Designing a minibinder against a DUF3703 domain-containing protein

The target, a DUF3703 domain-containing protein from Alphaproteobacteria: MGREIISAALAQEYRLHAEALQAGDIPSAWNHLERAHILAQAWLVPHIVSHGKMLAFAVAQRDWREAAGQILRLVLAPLGNLTGRLPFGNTGRSIVNAFAPMDIPPDLAVILTRGDE

The starting design, a 73-residue minibinder: MTVEEFLDLLLSFLQTLAEKGGLEPYLSAPIDDVKQFKSVLKNTPPPTKATWRRAIRKGLRKLNGEDDDDDDD

Folding the sequences together gives this model.
């Protein structure tokens, strides 16, 4: 039930990512992938997909430190979901520690409240 | 193999690759991430639904302009 709301929010973030990329707005393109990760991380497949998209974008930007971090996260993310160790609000970017909790942005907290039911 | 045993192997592999492969600038942050995951597994109970809802409510309080209690200071 709540997954439909999260799936719709994810689709919107990925659409906004693509629009930002078409406009050449790289910071906004990353921001939408970060927001998608926060929304997706509680669910195994969406969590893995979010890191896959970050990896693809990092490679396209030739950001090899980011890409290395995303490869690691593709390995660790399934383990985080299986063990329940999911750092709330984490952006998923390599500059932040993969297991550090962060504050959930207020607008995403509204969406997550509705997804939680 | 346990997740902890896997993380021990992964850490050892990454440390060796960083040292012998000359890849430390790309692997130092990944190595720290693995160390943190090992620490979380050892020291932190799995979160409950209440823990998740508390994190969401903390975000909602910021939307309403309410002060946080010492969130990371």
């Amino acid at each position: 039930m709540g997954r439909e709301i999260i799936s719709a929010a994810l689709a919107q973030e990925y659409r906004l990512h693509a629009e930002a990329l078409q406009a050449g707005d790289i910071p906004s393109a990353w921001n939408h992938l970060e927001r998608a990760h926060i929304l997706a991380q509680a669910w195994l497949v969406p969590h893995i997909v979010s890191h896959g998209k970050m990896l693809a974008f990092a490679v396209a930007q030739r950001d090899w430190r980011e890409a290395a971090g995303q490869i690691l996260r593709l390995v660790l993310a399934p383990l985080g979901n299986l063990t329940g160790r999911l750092p709330f609000g984490n952006t998923g970017r390599s500059i932040v520690n993969a297991f550090a909790p962060m504050d959930i942005p207020p607008d995403l907290a509204v969406i997550l409240t509705r997804g939680d039911e | 193999m346990t997740v902890e045993e896997f993380l021990d192997l992964l850490l050892s592999f990454l440390q060796t690759l960083a040292e012998k492969g000359g890849l430390e600038p790309y692997l130092s942050a990944p190595i720290d991430d693995v160390k943190q995951f090992k620490s979380v597994l050892k020291n932190t109970p799995p979160p409950t639904k209440a823990t998740w809802r508390r994190a969401i409510r903390k975000g909602l309080r910021k939307l309403n302009g309410e002060d946080d209690d010492d969130d990371d200071d």

The site was a largely helical surface with two hydrophobic patches. The binder's first two helices covered one, formed by target Leu72, Val75, Leu76 and Leu79. A binder loop then passed over target Gly84 and Arg85, and the third helix lay on the other, around target Phe88, Ala109 and Leu112, with the acidic Asp103 and Asp116 at its margins. All structures and binding effects described here were computed, not measured.

Each variant was made from the best binder so far, called the template.

Our model estimated that proline in place of Asp32, together with arginine in place of Ala55, greatly diminished binding. No reliable complex emerged. Binder Asp32 had only grazed target Asn97, while Ala55 had rested on target Phe88. Proline may have disturbed the second helix, or arginine may have been too bulky against the ring, but the two effects could not be separated.

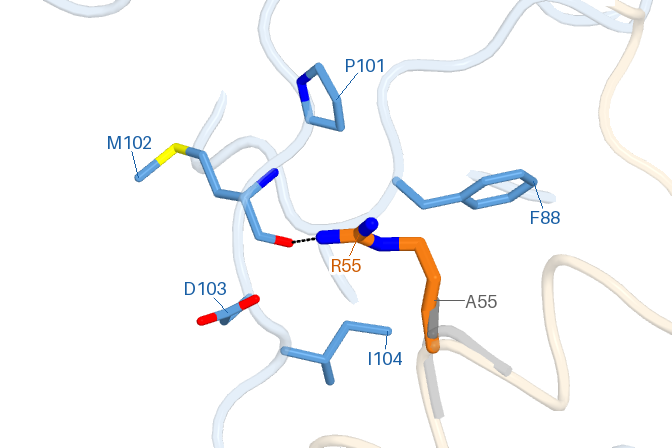
Arginine in place of Ala55 near target Phe88, Asp103 and Ile104, with the old side chain gray, the new one orange and target residues blue. Throughout, dashed lines are the polar contacts of just the one model drawn; a bond that most other predictions lack is treated as absent in the text.

In silico, the affinity of the variant with glutamate in place of Pro25 was on par with the template's. At this second-helix position, a backbone hydrogen bond to target Arg65 gave way to packing and a salt bridge with the same arginine. The exchange was apparently about even, and the edit was not kept.

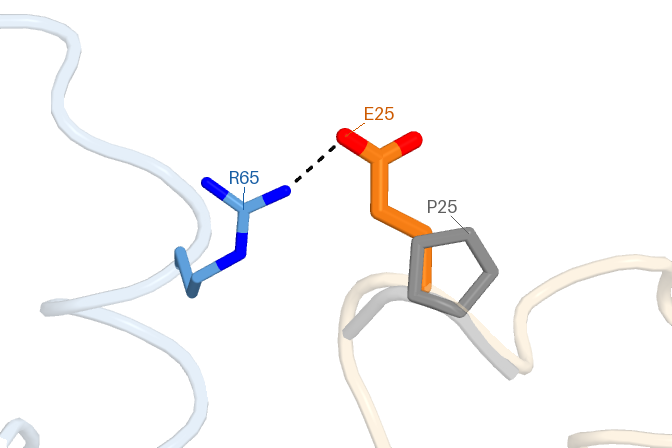
Glutamate in place of Pro25, beside target Arg65.

With tyrosine in place of Phe37 and asparagine in place of Arg53, the binder was predicted to show a large loss in affinity. It could no longer be placed with confidence. Binder Phe37 had sat among target Leu76, Leu79, Arg85 and Phe99, and binder Arg53 had paired with target Asp116. Burying a hydroxyl or giving up the salt bridge could each have been costly.

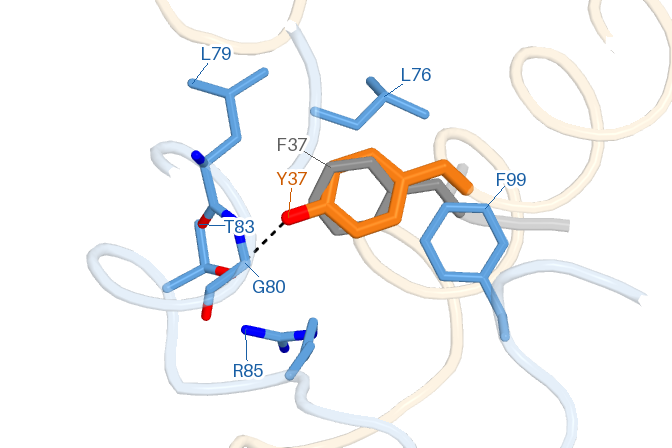
Tyrosine in place of Phe37, with target Leu76, Leu79, Arg85 and Phe99.

The variant with tyrosine in place of Pro47, modelled in complex with the target, was seemingly a stronger binder. The loop proline had lain against target Gly84 and Phe88. Tyrosine kept both contacts, reached target Leu86 and made a backbone-to-backbone hydrogen bond with Gly84, while binder Leu41 gained a backbone hydrogen bond to target Arg85. The larger ring and a backbone NH, which proline lacks, probably both helped. This variant became the template.

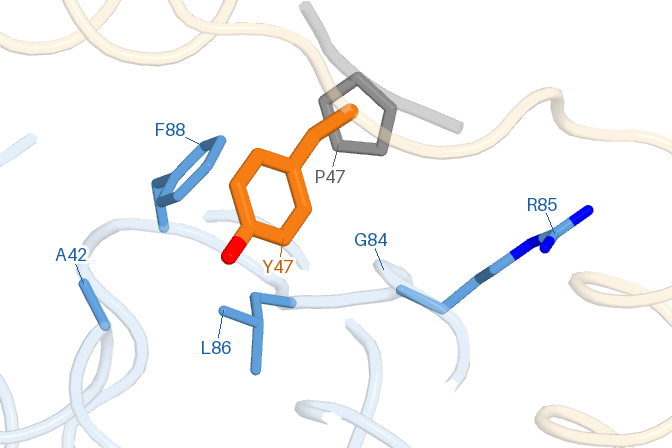
Tyrosine in place of Pro47, with target Gly84, Arg85, Leu86 and Phe88.

By our model's estimate, leucine in place of Glu66 left binding essentially unchanged. Neither side chain made lasting contact with the target from this position in the binder's acidic tail, so the added hydrophobic surface presumably had nothing to cover. The template kept its glutamate.

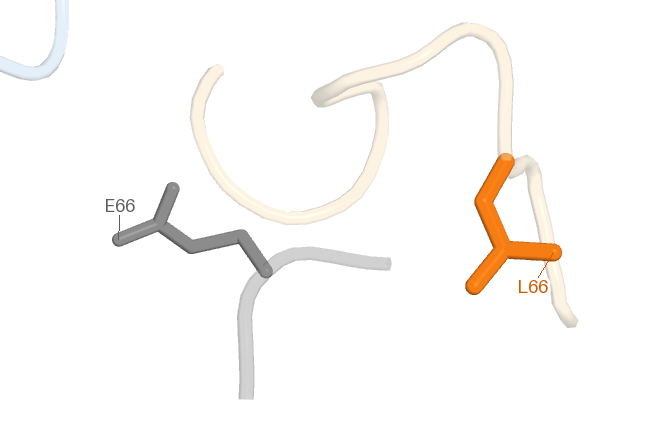
Leucine in place of Glu66, with no target residue near enough to draw.

The computed affinity of the variant with tryptophan in place of Gly59 declined relative to the template. The glycine, in the third helix, had lightly touched target Ile104, Pro106 and Ala109, whereas tryptophan engaged only Ile104. Binder Trp52 and Ile56 gained some packing, but binder Tyr47 stopped packing against target Gly84 and Leu86, and binder Lys58 lost its salt bridge to target Asp103. The indole seemed to fit only by shifting the surrounding interface.

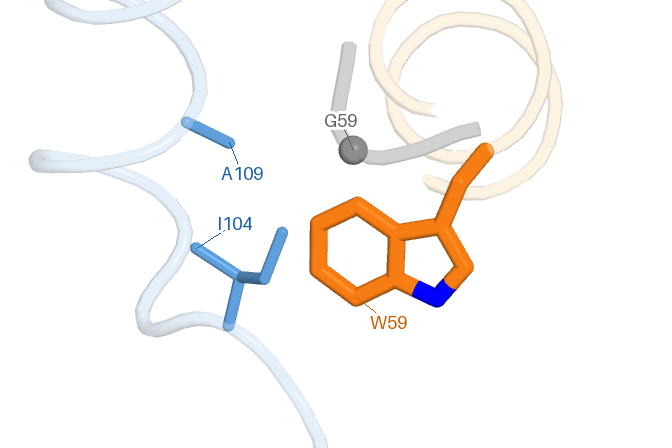
Tryptophan in place of Gly59, near target Ile104 and Ala109.

With tryptophan in place of Leu14, the binder was expected to lose affinity. Both side chains merely brushed target Leu72 from the first helix, yet binder Asp33 and Gln36 lost their contacts with target Asn97. The extra bulk may have nudged the second helix out of position.

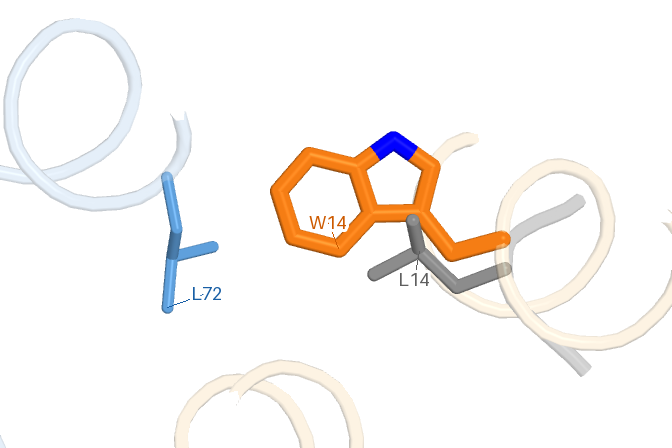
Tryptophan in place of Leu14, near target Leu72.

Modelled with the target, the variant carrying proline in place of Leu41 appeared a far weaker binder, with no well-defined binding mode. The leucine had leaned on target Thr83 and Arg85 and made a backbone hydrogen bond to the latter. Proline probably sacrificed that packing and distorted the end of the second helix.

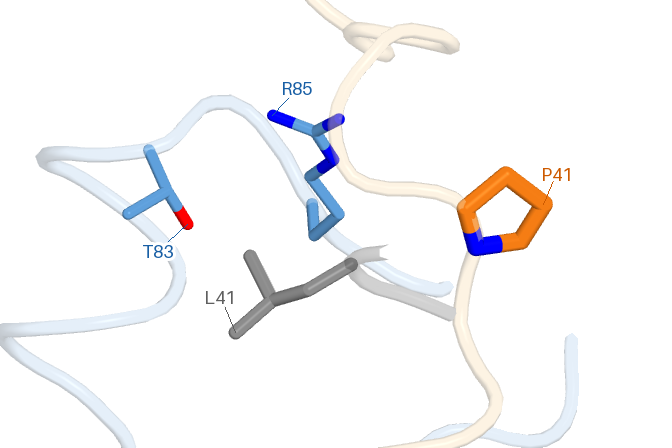
Proline in place of Leu41, with target Thr83 and Arg85.

Our model estimated that tryptophan in place of Asp32 sharply reduced binding. It found no convincing arrangement of the two chains, which the aspartate's marginal contact with target Asn97 did not explain. An edit at this position was evidently enough on its own to upset the prediction.

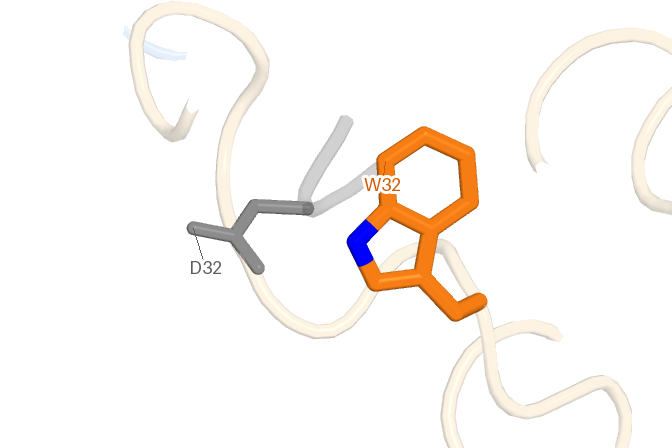
Tryptophan in place of Asp32, with no target residue close enough to show.

In silico, affinity improved over the template with lysine in place of Pro25. Lysine made the same backbone hydrogen bond to target Arg65 as proline, so the contacts offered no clear reason. Simply removing proline was an unlikely explanation, since glutamate had done that without benefit. The lysine was carried forward alongside Tyr47.

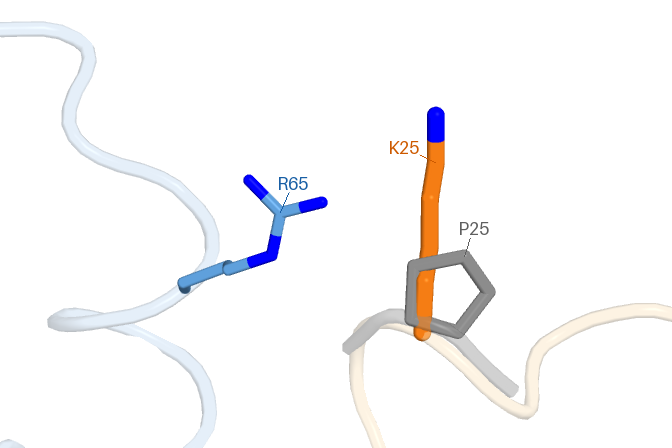
Lysine in place of Pro25, beside target Arg65.

With valine in place of Leu10, the binder was predicted to show a loss in affinity. The leucine had skimmed target Leu72, Val75 and Leu76. The shorter valine made no persistent contact, and binder Val3 came away from target Leu79. Valine's reduced reach and lower helix propensity may have loosened the seating of the first helix.

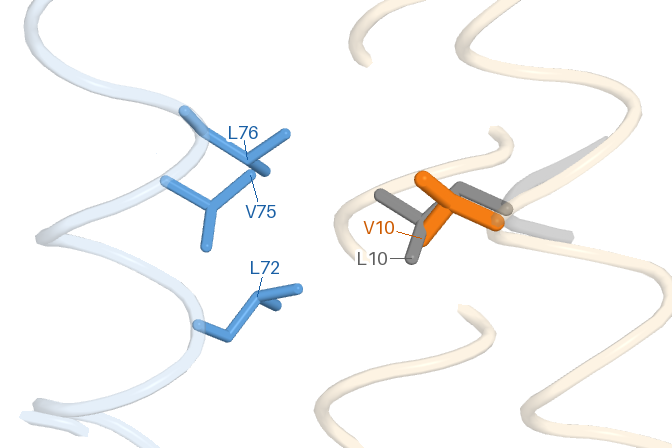
Valine in place of Leu10, with target Leu72, Val75 and Leu76.

The variant with proline in place of Gly59 looked a stronger binder in the modelled complex. Proline settled against target Ile104, Pro106 and Ala109, which glycine had hardly reached. Binder Trp52 picked up target Trp43, and binder Ile56 exchanged target Ala109 for Asp116. Proline is usually a liability in a helix, but here its compact ring seemed to fill a space too small for tryptophan. The edit joined the template.

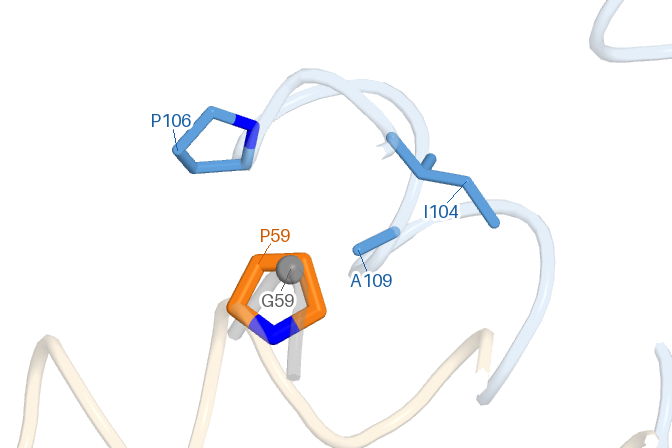
Proline in place of Gly59, with target Ile104, Pro106 and Ala109.

Our model estimated that serine in place of Gln36, combined with aspartate in place of Thr44, boosted binding. Where glutamine had simply rested against target Asn97, serine hydrogen-bonded to it and also contacted target Phe99. In the loop, aspartate retained threonine's backbone hydrogen bond to target Arg85, and its charge may have suited that neighbour. Neither edit was tested alone, so the credit could not be assigned. Both were kept.

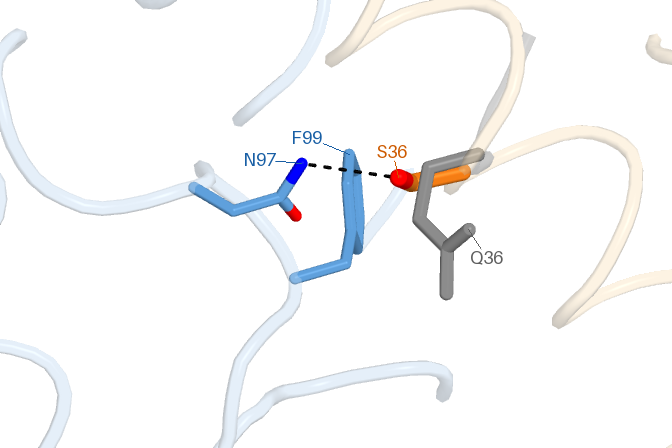
Serine in place of Gln36, with target Asn97 and Phe99.

The computed affinity of the variant with threonine in place of Asp32 fell far below the template's, and the complex again became uncertain. Proline, tryptophan and threonine had now all appeared here in poorly faring variants, so bulk alone seemed an unlikely cause. The aspartate may have supported the binder's own second helix, though its faint contact with target Asn97 settled nothing.

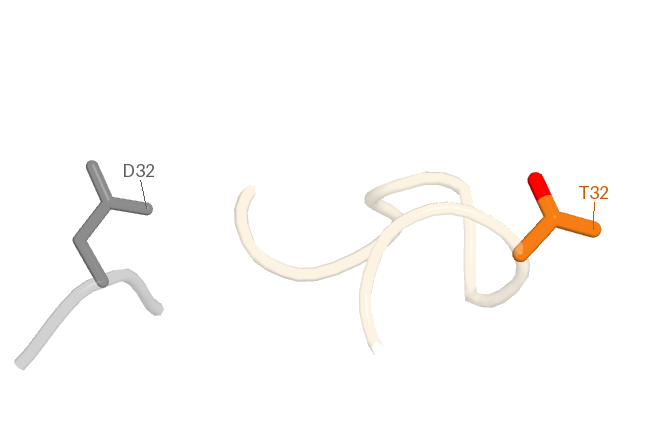
Threonine in place of Asp32, with no target residue within drawing range.

With leucine in place of Tyr47, the binder was expected to show lower affinity than the template. Leucine preserved the backbone hydrogen bond with target Gly84 and the contacts with target Leu86 and Phe88, but no longer packed against Gly84. Binder Arg57 gained target Thr113, while binder Trp52 and Lys58 lost their polar links to target Asp116 and Asp103, respectively. This suggested that tyrosine's side chain mattered beyond the backbone bond.

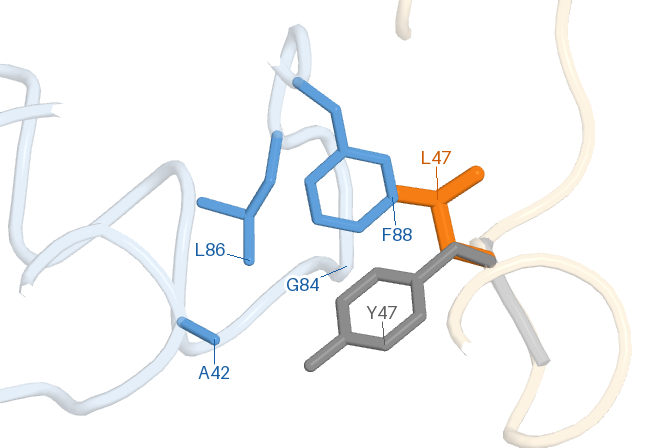
Leucine in place of Tyr47, with target Gly84, Leu86 and Phe88.

The variant with lysine in place of Leu14, modelled with the target, was seemingly a much weaker binder and had no dependable position on it. The leucine had made only glancing contact with target Leu72. Since tryptophan had also fared poorly, its main role was plausibly in the binder's own packing, where neither bulk nor charge would be welcome.

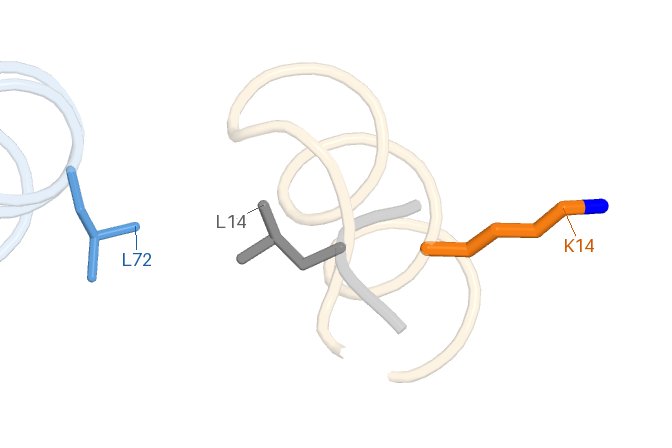
Lysine in place of Leu14, near target Leu72.

By our model's estimate, asparagine in place of Phe6 together with glutamate in place of Arg53 severely diminished binding. The phenylalanine had covered target Val75 and Leu79, whereas asparagine held no stable contact. The arginine had formed a salt bridge with target Asp116, whereas glutamate put a like charge beside it. Either change could have accounted for the loss.

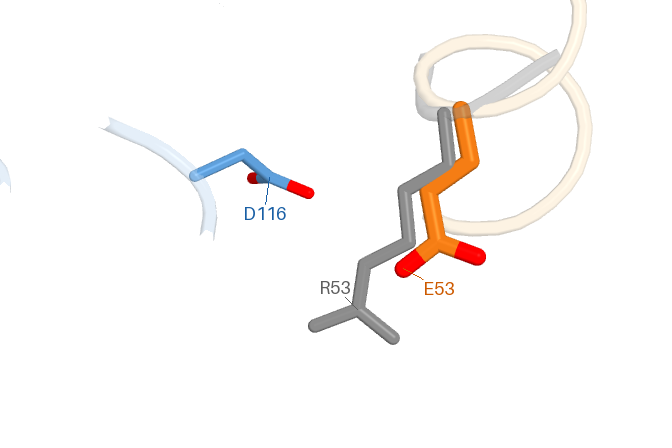
Glutamate in place of Arg53, beside target Asp116.

The best design overall had this sequence: MTVEEFLDLLLSFLQTLAEKGGLEKYLSAPIDDVKSFKSVLKNDPPYTKATWRRAIRKPLRKLNGEDDDDDDD

It carried lysine in place of Pro25, serine in place of Gln36, aspartate in place of Thr44, tyrosine in place of Pro47 and proline in place of Gly59. It was predicted to bind far better than the starting design, and its interface was modelled with confidence.

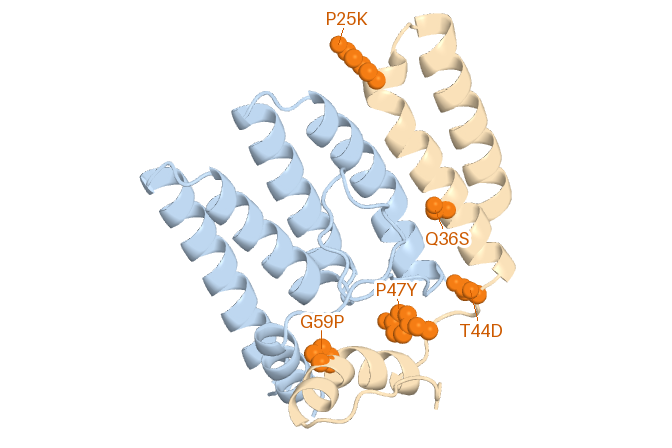
The whole final complex, with the target pale blue, the binder pale orange and side chains that differ from the start as orange spheres.

Taken together, the predictions favored hydrophobic cover of the target's leucine-rich patch, supplied by binder Val3, Phe6, Pro30, Val34 and Phe37. Beside it they favored short polar side chains, with binder Asp33 pairing with target Arg73, and both Asp33 and Ser36 hydrogen-bonding to target Asn97. Binder Leu41 and Asp44 held target Arg85 through backbone hydrogen bonds, and lysine did best at binder position 25, for unclear reasons.

Toward the other patch, they favored an aromatic residue able to make a backbone hydrogen bond at binder position 47, large hydrophobic side chains at 52, 56 and 60, and a compact ring at 59. The best design also kept a small alanine at 55 and met the target's acidic margins with positive charge, binder Arg53 facing target Asp116 and binder Lys58 and Lys62 facing target Asp103.

The predictions disfavored proline at binder position 41, tryptophan at 59 and leucine at 47, as well as the paired edits that removed Arg53 while making Phe6 or Phe37 more polar. They also favored leaving binder Leu10, Leu14 and Asp32 alone: these scarcely met the target, yet every variant that replaced one was predicted to bind less well.